An arginine, with its long, positively charged side chain, stands beside a largely hydrophobic patch on the helices of an antirestriction protein from Gammaproteobacteria. That surface was the site for a nanobody (VHH) design. All structures here were computed, and each change in binding is a prediction rather than a measurement.

Target sequence: MTDFTITQVDFDRLLDQNDEEQAVRLFCFEQLLYRWADRLSCEYQGGLWLGMKLSNGGFYAYPATSQNWSISAENYYQGTMDSDTFGITASLYALCELANRTEADEDIETYYALRNYALMHSCTNAIMAAID

Starting nanobody: EVQLVESGGGLVKPGGSLRLSCAASGFTFSDYVMAWFRQAPGKEREFVSAIMYLGPPYYVDSVKGRFTISRDNAKNSLYLQMNSLRAEDTAVYYCAAGNWVSTSSSLWKYWGQGTLVTVSS

Modelled complex:
């Protein structure tokens, strides 16, 4: 298995803002991300998100706060996640919905790139249970 | 029958303002993302701005700070307030409705007939 290189960036650096299509794509991801964060945790009340770029072309965002989050997913998963794990989970939901709405190959590939990272993550059992 | 009908276009001097309106009927307006596109002579139709039911609007860089998109879901209406108009804003402006935001015109389901905005001395 190839190790992942991960790079923390400001949220607006997740995609090239000089490319209008990518700027719109990030805007859409951002709106979906906040909706899914709200649906996954009653503790979510907005706030700053940071970005994480993956060497396989995927990305996710996560809350900048150092906090554990109570998660209640619609598939009846319940648990506690740190901000990184919560961010990966919310990002998987957001990217899945984006890919379903656009049916664009790029969006589908990004979802699976993040999903592959999540399978290798130390919290994979929680993430996979929450998105099942 | 779905209809999107634009109005408010016209001739205006550089630096001036216009307010475009789009009246929608035949669908549940609040379920749709709404957008403005424009098409200058000899150019492809280009994305200008979009607004979802809730959340912040999106603007292309060339109109940020000058244009304001808004919607009134009770009146089934979309608006574009255009300030500090420039010659390069001259175009036919189109109202569009779709399921999701895209710069590609092919992802937008319903279109109006357009309203002409001319910015000239």
């Amino acid at each position: 298995m190839t190790d992942f290189t991960i790079t923390q960036v400001d949220f607006d650096r997740l995609l090239d803002q000089n490319d209008e299509e990518q700027a719109v794509r990030l805007f859409c991801f951002e709106q979906l991300l906040y909706r899914w964060a709200d649906r996954l945790s009653c503790e979510y009340q907005g706030g700053l998100w940071l970005g994480m770029k993956l060497s396989n072309g995927g990305f996710y965002a996560y809350p900048a706060t150092s906090q554990n989050w109570s998660i209640s997913a619609e598939n009846y998963y319940q648990g506690t996640m740190d901000s990184d794990t919560f961010g990966i989970t919310a990002s998987l939901y957001a990217l899945c919905e984006l890919a379903n709405r656009t049916e664009a190959d790029e969006d589908i590939e990004t979802y699976y790139a993040l999903r592959n990272y999540a399978l290798m993550h130390s919290c994979t059992n929680a993430i996979m249970a929450a998105i099942d | 029958e779905v209809q999107l009908v634009e109005s408010g276009g016209g001739l205006v001097k550089p630096g001036g303002s216009l307010r475009l309106s789009c009246a929608a009927s035949g669908f549940t307006f609040s379920d749709y993302v709404m957008a403005w596109f424009r098409q200058a002579p000899g150019k492809e139709r280009e994305f200008v701005s979009a607004i979802m039911y809730l959340g912040p609007p999106y603007y292309v860089d060339s109109v940020k700070g000058r244009f304001t998109i808004s919607r009134d879901n009770a009146k089934n209406s979309l608006y574009l307030q255009m300030n500090s108009l420039r010659a390069e804003d001259t175009a036919v402006y189109y109202c569009a409705a779709g399921n999701w935001v895209s710069t590609s015109s092919s992802l937008w389901k319903y279109w109006g007939q357009g309203t002409l905005v001319t910015v000239s001395s």

Numbering is sequential along each chain, not by an antibody scheme. At the start, binder N99 made a backbone hydrogen bond with that arginine, target R101. Its CDR3 neighbours W100 and V101 covered the patch around target V24, C28, L32 and L98. From CDR2, M52 and Y58 lay against target F27, and Y58 hydrogen-bonded to target E20.

## N99E+T103Y

The variant N99E+T103Y ranked far worse than the starting design. Binder N99 had bonded to target R101, and binder T103 had rested on target E20 and V24. The mutated nanobody could not be placed reliably, so no new contacts showed whether the added charge or the bulky ring was responsible.

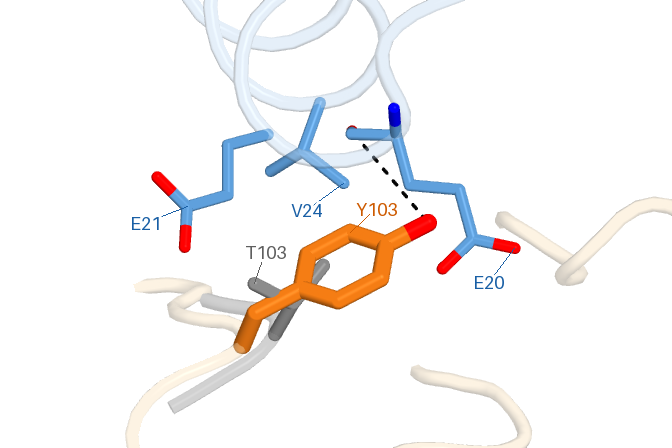
T103Y beside target E20, E21 and V24, with the old side chain in gray, the new one in orange and target residues in blue. The close-ups each come from a single predicted structure, whose polar contacts are dashed; only those that persist from model to model count as bonds in the text.

## P56G+V101I

With P56G+V101I, predicted affinity increased. Binder I101 kept the valine's contacts with target V24 and C28 and also reached F27, plausibly filling the hydrophobic patch better. Binder G56 only grazed target F27 and Q31, whereas the proline had sat against Q31. Elsewhere, binder D31 gained a backbone hydrogen bond to target R101, and binder Y53 bonded to target E97 and leaned on R101. Both mutations were carried forward, their separate contributions unknown.

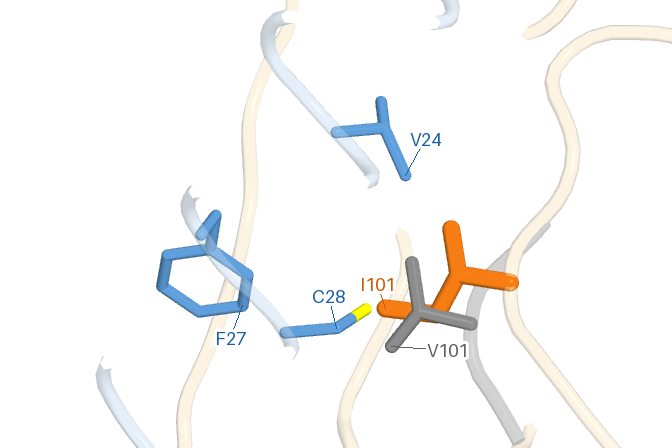
V101I with target V24, F27 and C28.

## L54E+N99Y

Predicted binding was weaker for L54E+N99Y than for the best design so far. Binder L54 had lain against target Q31, L32 and R35, but glutamate found no lasting partner. Binder Y99 merely brushed target R101, without the backbone hydrogen bond. Hydrogen bonds from binder D31, Y53 and S102 also disappeared, suggesting a disturbance beyond the mutated positions.

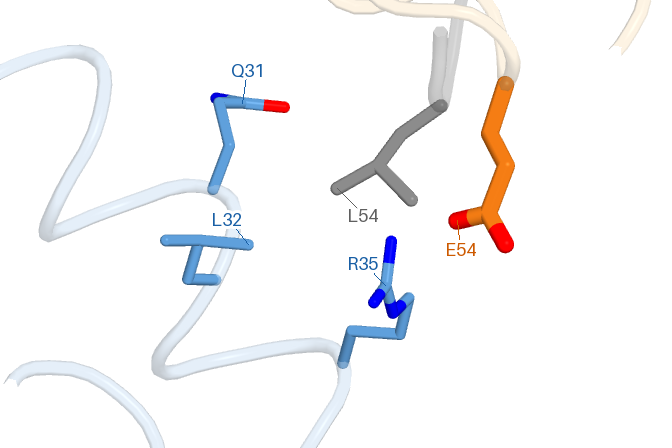
L54E near target Q31, L32 and R35.

## M52L+Y53W

M52L+Y53W brought a large decrease in predicted affinity. Binder L52 still met target F27 and Q31 but no longer reached C28, as the longer methionine had. Binder W53 stayed against target R101 but, lacking the tyrosine hydroxyl, made no bond to E97. Binder N99 and S102 also lost their hydrogen bonds to target R101 and E21, respectively. Either mutation could have driven the decline.

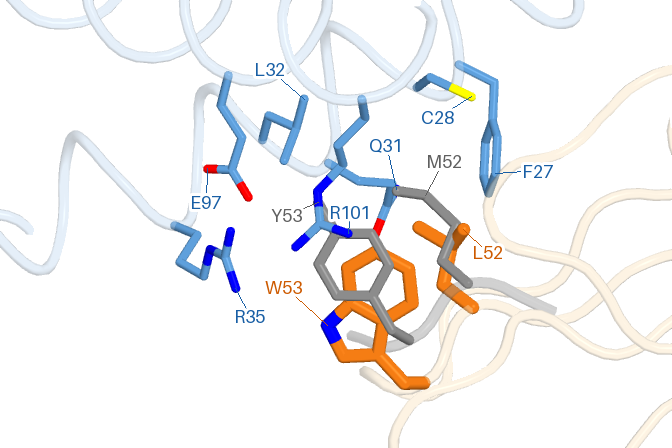
M52L+Y53W among target F27, C28, Q31, L32, R35, E97 and R101.

## Y53L

On its own, Y53L ranked worse. Leucine could not replace the tyrosine's hydrogen bond to target E97 and hardly reached R101. Binder D31, L54 and S102 lost contacts too. A short, purely hydrophobic side chain seemed a poor match for this charged part of the target.

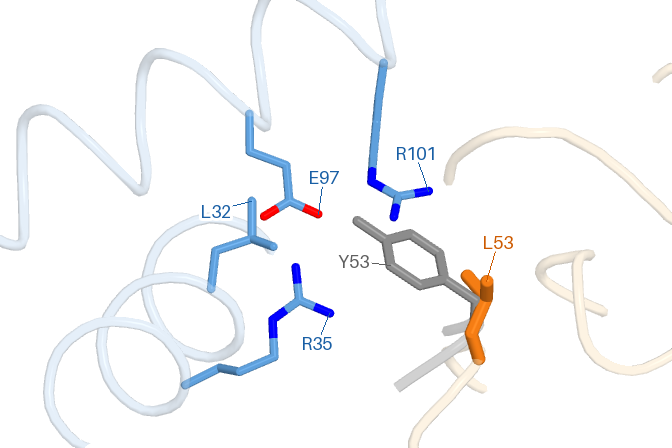
Y53L with target L32, R35, E97 and R101.

## M52N+T103V

For M52N+T103V, predicted binding was far weaker. Binder M52 had spanned target F27, C28 and Q31, while binder T103 had touched target E20 and hydrogen-bonded to E21. The variant had no dependable modelled position on the target. A short polar asparagine may have suited the methionine's greasy surroundings badly, although that mutation was not tested alone.

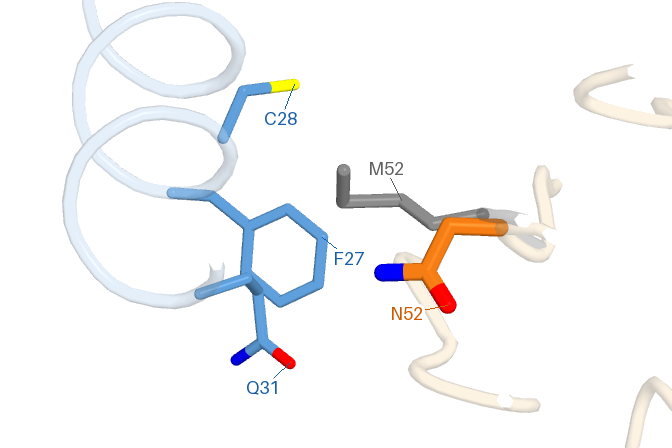
M52N laid onto the earlier design's pose, with target F27, C28 and Q31.

## N99D+I101V

Predicted affinity decreased with N99D+I101V. Binder D99 preserved the backbone hydrogen bond to target R101, but going back to valine at binder position 101 gave up target F27. Binder Y58 gained contact with target E20 and A23, while binder D31, Y53 and L54 lost interactions. This fitted a preference for isoleucine, though the aspartate could also have contributed.

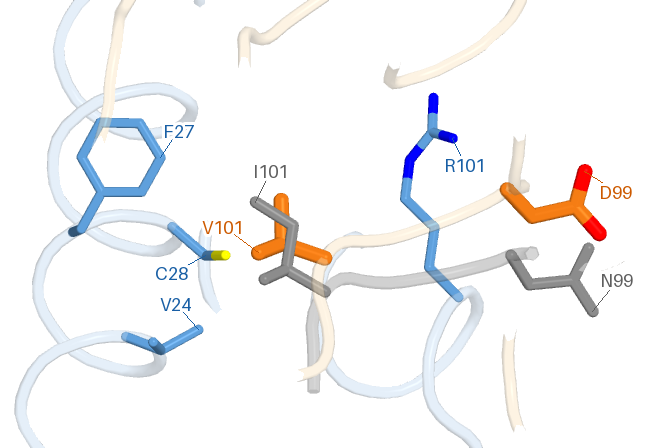
N99D+I101V beside target V24, F27, C28 and R101.

## Y32N+V33A

The CDR1 variant Y32N+V33A ranked about the same as the best design so far and was not kept. Both original binder residues had only skimmed target R101, and their smaller replacements made no consistent contact. Binder Y58 picked up some packing against target E20. These CDR1 side chains apparently added little to the interface.

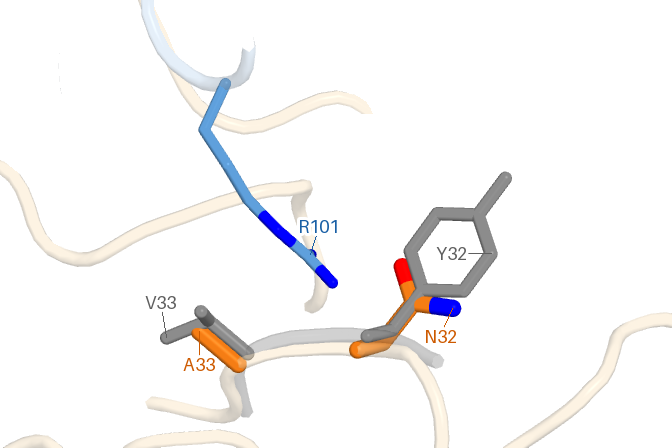
Y32N+V33A near target R101.

## W100I+T103V

Predicted binding became stronger with W100I+T103V, making this the best design so far. Binder I100 retained the tryptophan's contacts with target C28, L98, R101 and T102, but not L32. Binder V103 gave up the threonine's hydrogen bonding to target E21 and only lightly touched E20 and V24. Binder Y58 settled against target E20, while the bonds from binder D31 to target R101 and binder Y53 to target E97 vanished, as did binder L54's contact with target Q31.

These changes, mostly losses, did not explain the gain. Compact branched side chains may simply have fitted more comfortably.

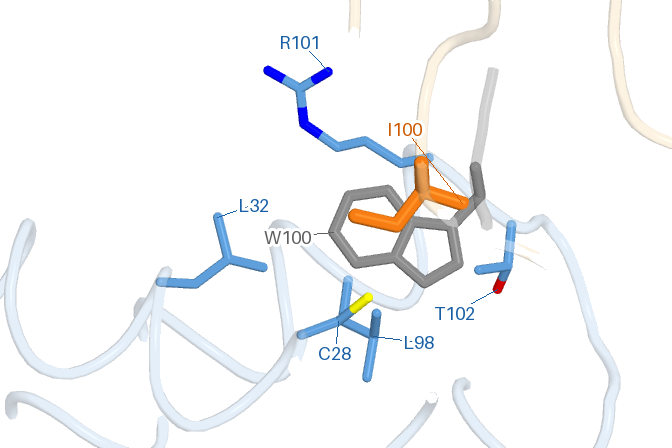
W100I among target C28, L32, L98, R101 and T102.

## L54D

L54D left predicted affinity essentially unchanged. By this stage binder L54 had no persistent contact with the target, and aspartate made none either, which probably explained why so different a side chain mattered so little. Leucine was retained.

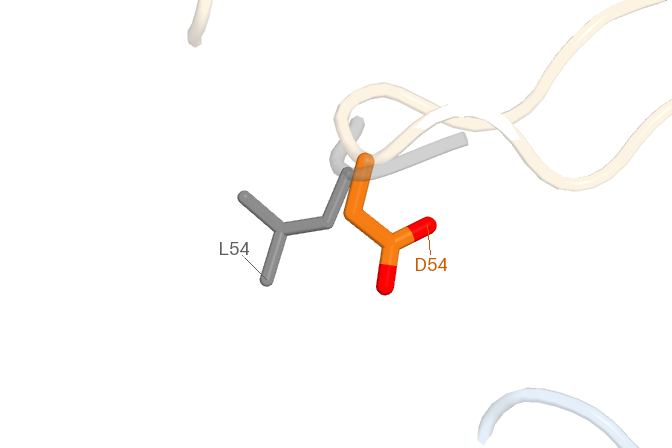
L54D, with no target residue near enough to be drawn.

## G55N+S102T

The pair G55N+S102T ranked worse. Binder N55 rested on target Q31, which the glycine had scarcely reached, and binder position 102 kept only a glancing contact with target V24. Binder M52 gained contact with target C28. The contacts offered no reason for the decline; one possibility is that the CDR2 turn needed glycine's backbone freedom.

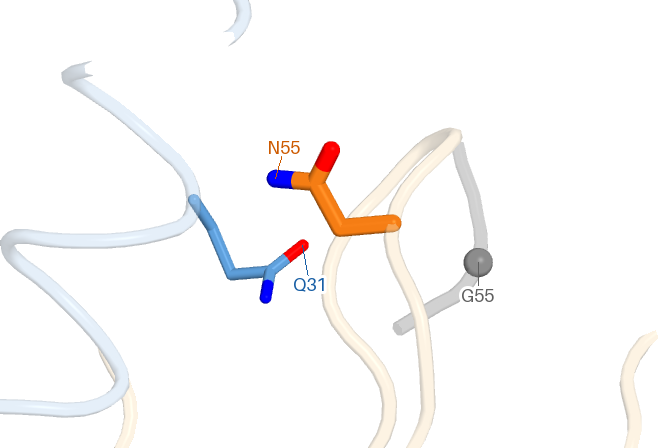
G55N next to target Q31.

## Y53Q+I101W

With Y53Q+I101W, predicted affinity decreased sharply. Binder Y53 had been lying against target R101 and hydrogen-bonding to it, and binder I101 had fitted against target V24, F27 and C28. No trustworthy arrangement of the complex emerged. Tryptophan may have been too large for the isoleucine's place, but its effect could not be separated from the glutamine's.

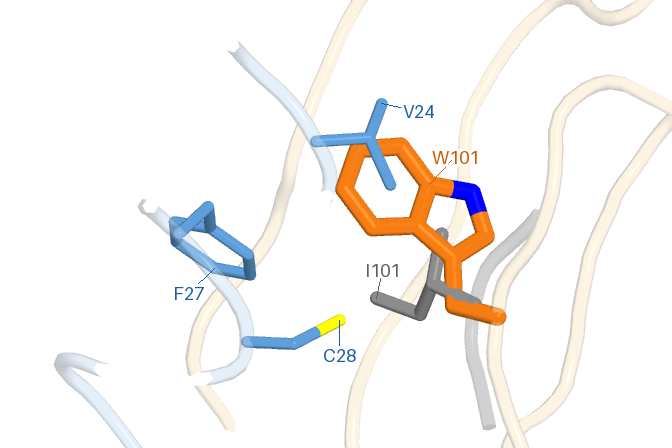
I101W laid onto the earlier design's pose, with target V24, F27 and C28.

## Y53G+Y58I

Y53G+Y58I ranked far worse, and its placement on the target was uncertain. The mutations removed the binder tyrosine that bonded to target R101 and the one that bonded to target E20 while covering V24 and F27. Neither glycine nor isoleucine offers a ring or a hydroxyl, so the nanobody probably lost support on both sides of the site.

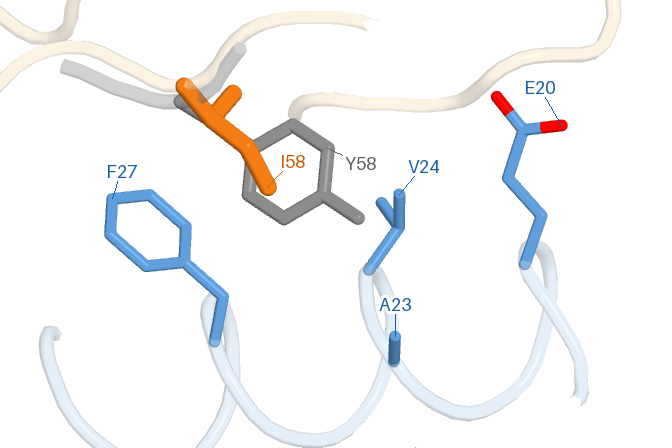
Y58I with target E20, A23, V24 and F27.

## P57M+Y58M

Predicted binding was much weaker after P57M+Y58M. Binder position 57 remained at the fringe of target F27. Binder M58 still covered target V24 and F27 but lost both the packing and the hydrogen bond with E20. This suggested that hydrophobic contact alone was insufficient there, although removing the proline might also have loosened the loop.

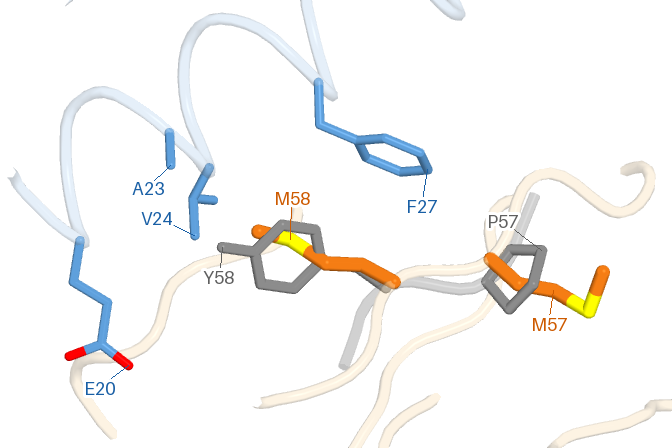
P57M+Y58M beside target E20, A23, V24 and F27.

## Y53W+Y58V

The variant Y53W+Y58V showed a decrease in predicted affinity. Binder W53 lay against target R35 and R101 but lacked the tyrosine's hydrogen bond to R101. The small binder V58 reached only target F27, leaving E20 and V24, and binder I101 also came away from target V24. The added contact with R35 apparently did not offset these losses.

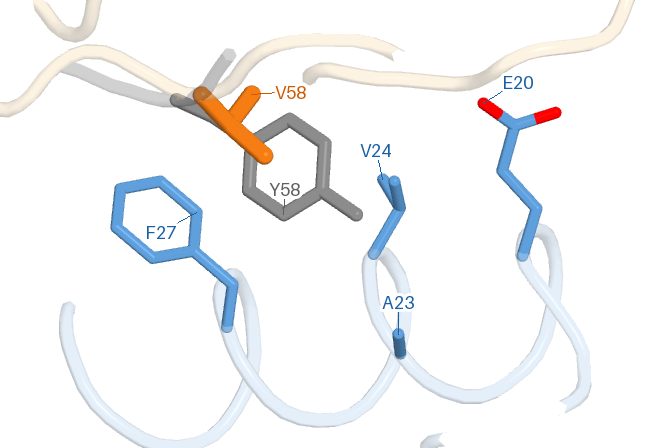
Y58V with target E20, A23, V24 and F27.

## I100P

The single mutation I100P ranked far worse. Binder I100 had nestled among target C28, L98, R101 and T102, and with proline the complex could not be modelled with confidence. Proline has less reach, restricts the backbone and removes its amide hydrogen, so it may have spoiled both the packing and the shape of CDR3.

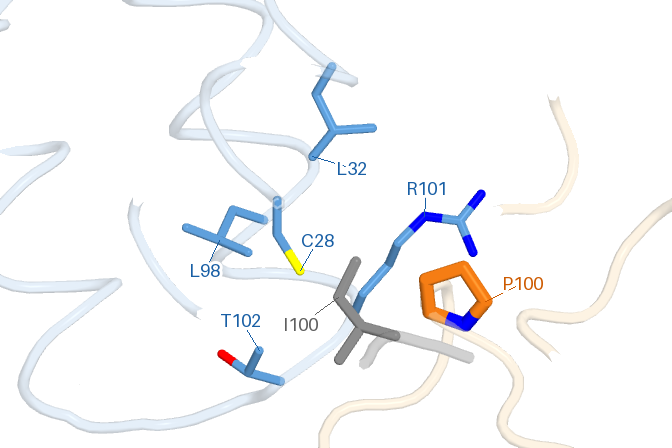
I100P laid onto the earlier design's pose, with target C28, L32, L98, R101 and T102.

## Y53E

Y53E increased predicted affinity and was carried forward. Where the binder's tyrosine had leaned on target R101 and hydrogen-bonded to it, glutamate formed salt bridges with target R35 and R101. As the only mutation, it accounted for the gain. Charge pairing was the likely reason, since none of the uncharged replacements tried at this position could have offered it.

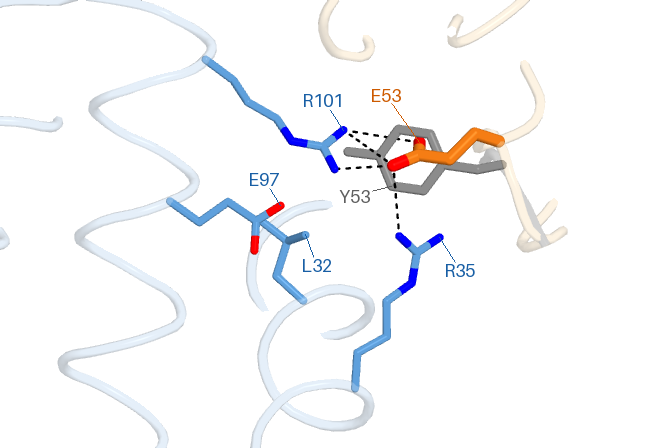
Y53E among target L32, R35, E97 and R101.

## Y58R+I101L

For Y58R+I101L, predicted binding was far weaker, and the nanobody sat differently on the target. Binder Y58 had bonded to target E20 and covered V24 and F27; arginine instead formed a salt bridge with target E30 and lay against F11, D12 and F27. Binder L101 left the isoleucine's place on target V24, F27 and C28 for Q31 and L32, with a backbone hydrogen bond to target R101. The new contacts seemed a poor exchange for the earlier fit.

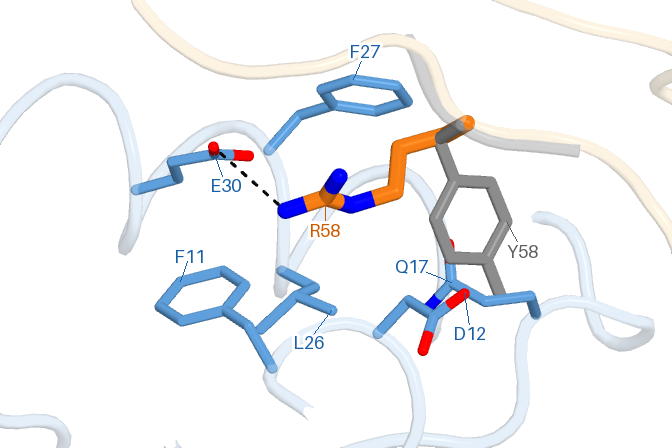
Y58R with the old binder laid onto the new pose, showing target F11, D12, Q17, L26, F27 and E30.

## The resulting design

The best design overall carried Y53E+P56G+W100I+V101I+T103V. It ranked far better than the start, and its interface was predicted with confidence.

Final nanobody: EVQLVESGGGLVKPGGSLRLSCAASGFTFSDYVMAWFRQAPGKEREFVSAIMELGGPYYVDSVKGRFTISRDNAKNSLYLQMNSLRAEDTAVYYCAAGNIISVSSSLWKYWGQGTLVTVSS

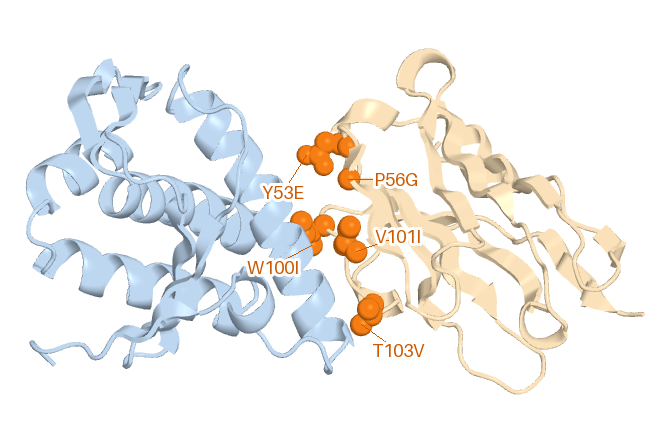
The whole final complex, with the target in pale blue, the binder in pale orange and side chains that differ from the start as orange spheres.

## What this target wants from a binder

The predictions favored a hydrophobic centre with matched polar groups at its edges. Isoleucines at binder positions 100 and 101 covered target V24, F27, C28 and L98, though each arrived alongside another mutation. The clearest single preference was for glutamate at binder position 53, paired with target R35 and R101.

The best ranked designs also kept binder Y58, with its ring on target V24 and F27 and its hydrogen bond to E20, binder M52 against target Q31, and binder N99 with its backbone bond to target R101. Every variant that replaced one of these ranked worse, always with a second mutation present. Binder positions 32 and 33 tolerated change, as did 54 when it was out of contact.

The predictions argued against proline at binder position 100 and leucine at 53. With less certainty, because the mutations came in pairs, they also argued against shortening M52, giving up the tyrosine at 58, or exchanging the isoleucine at 101 for a smaller, bulkier or differently branched side chain.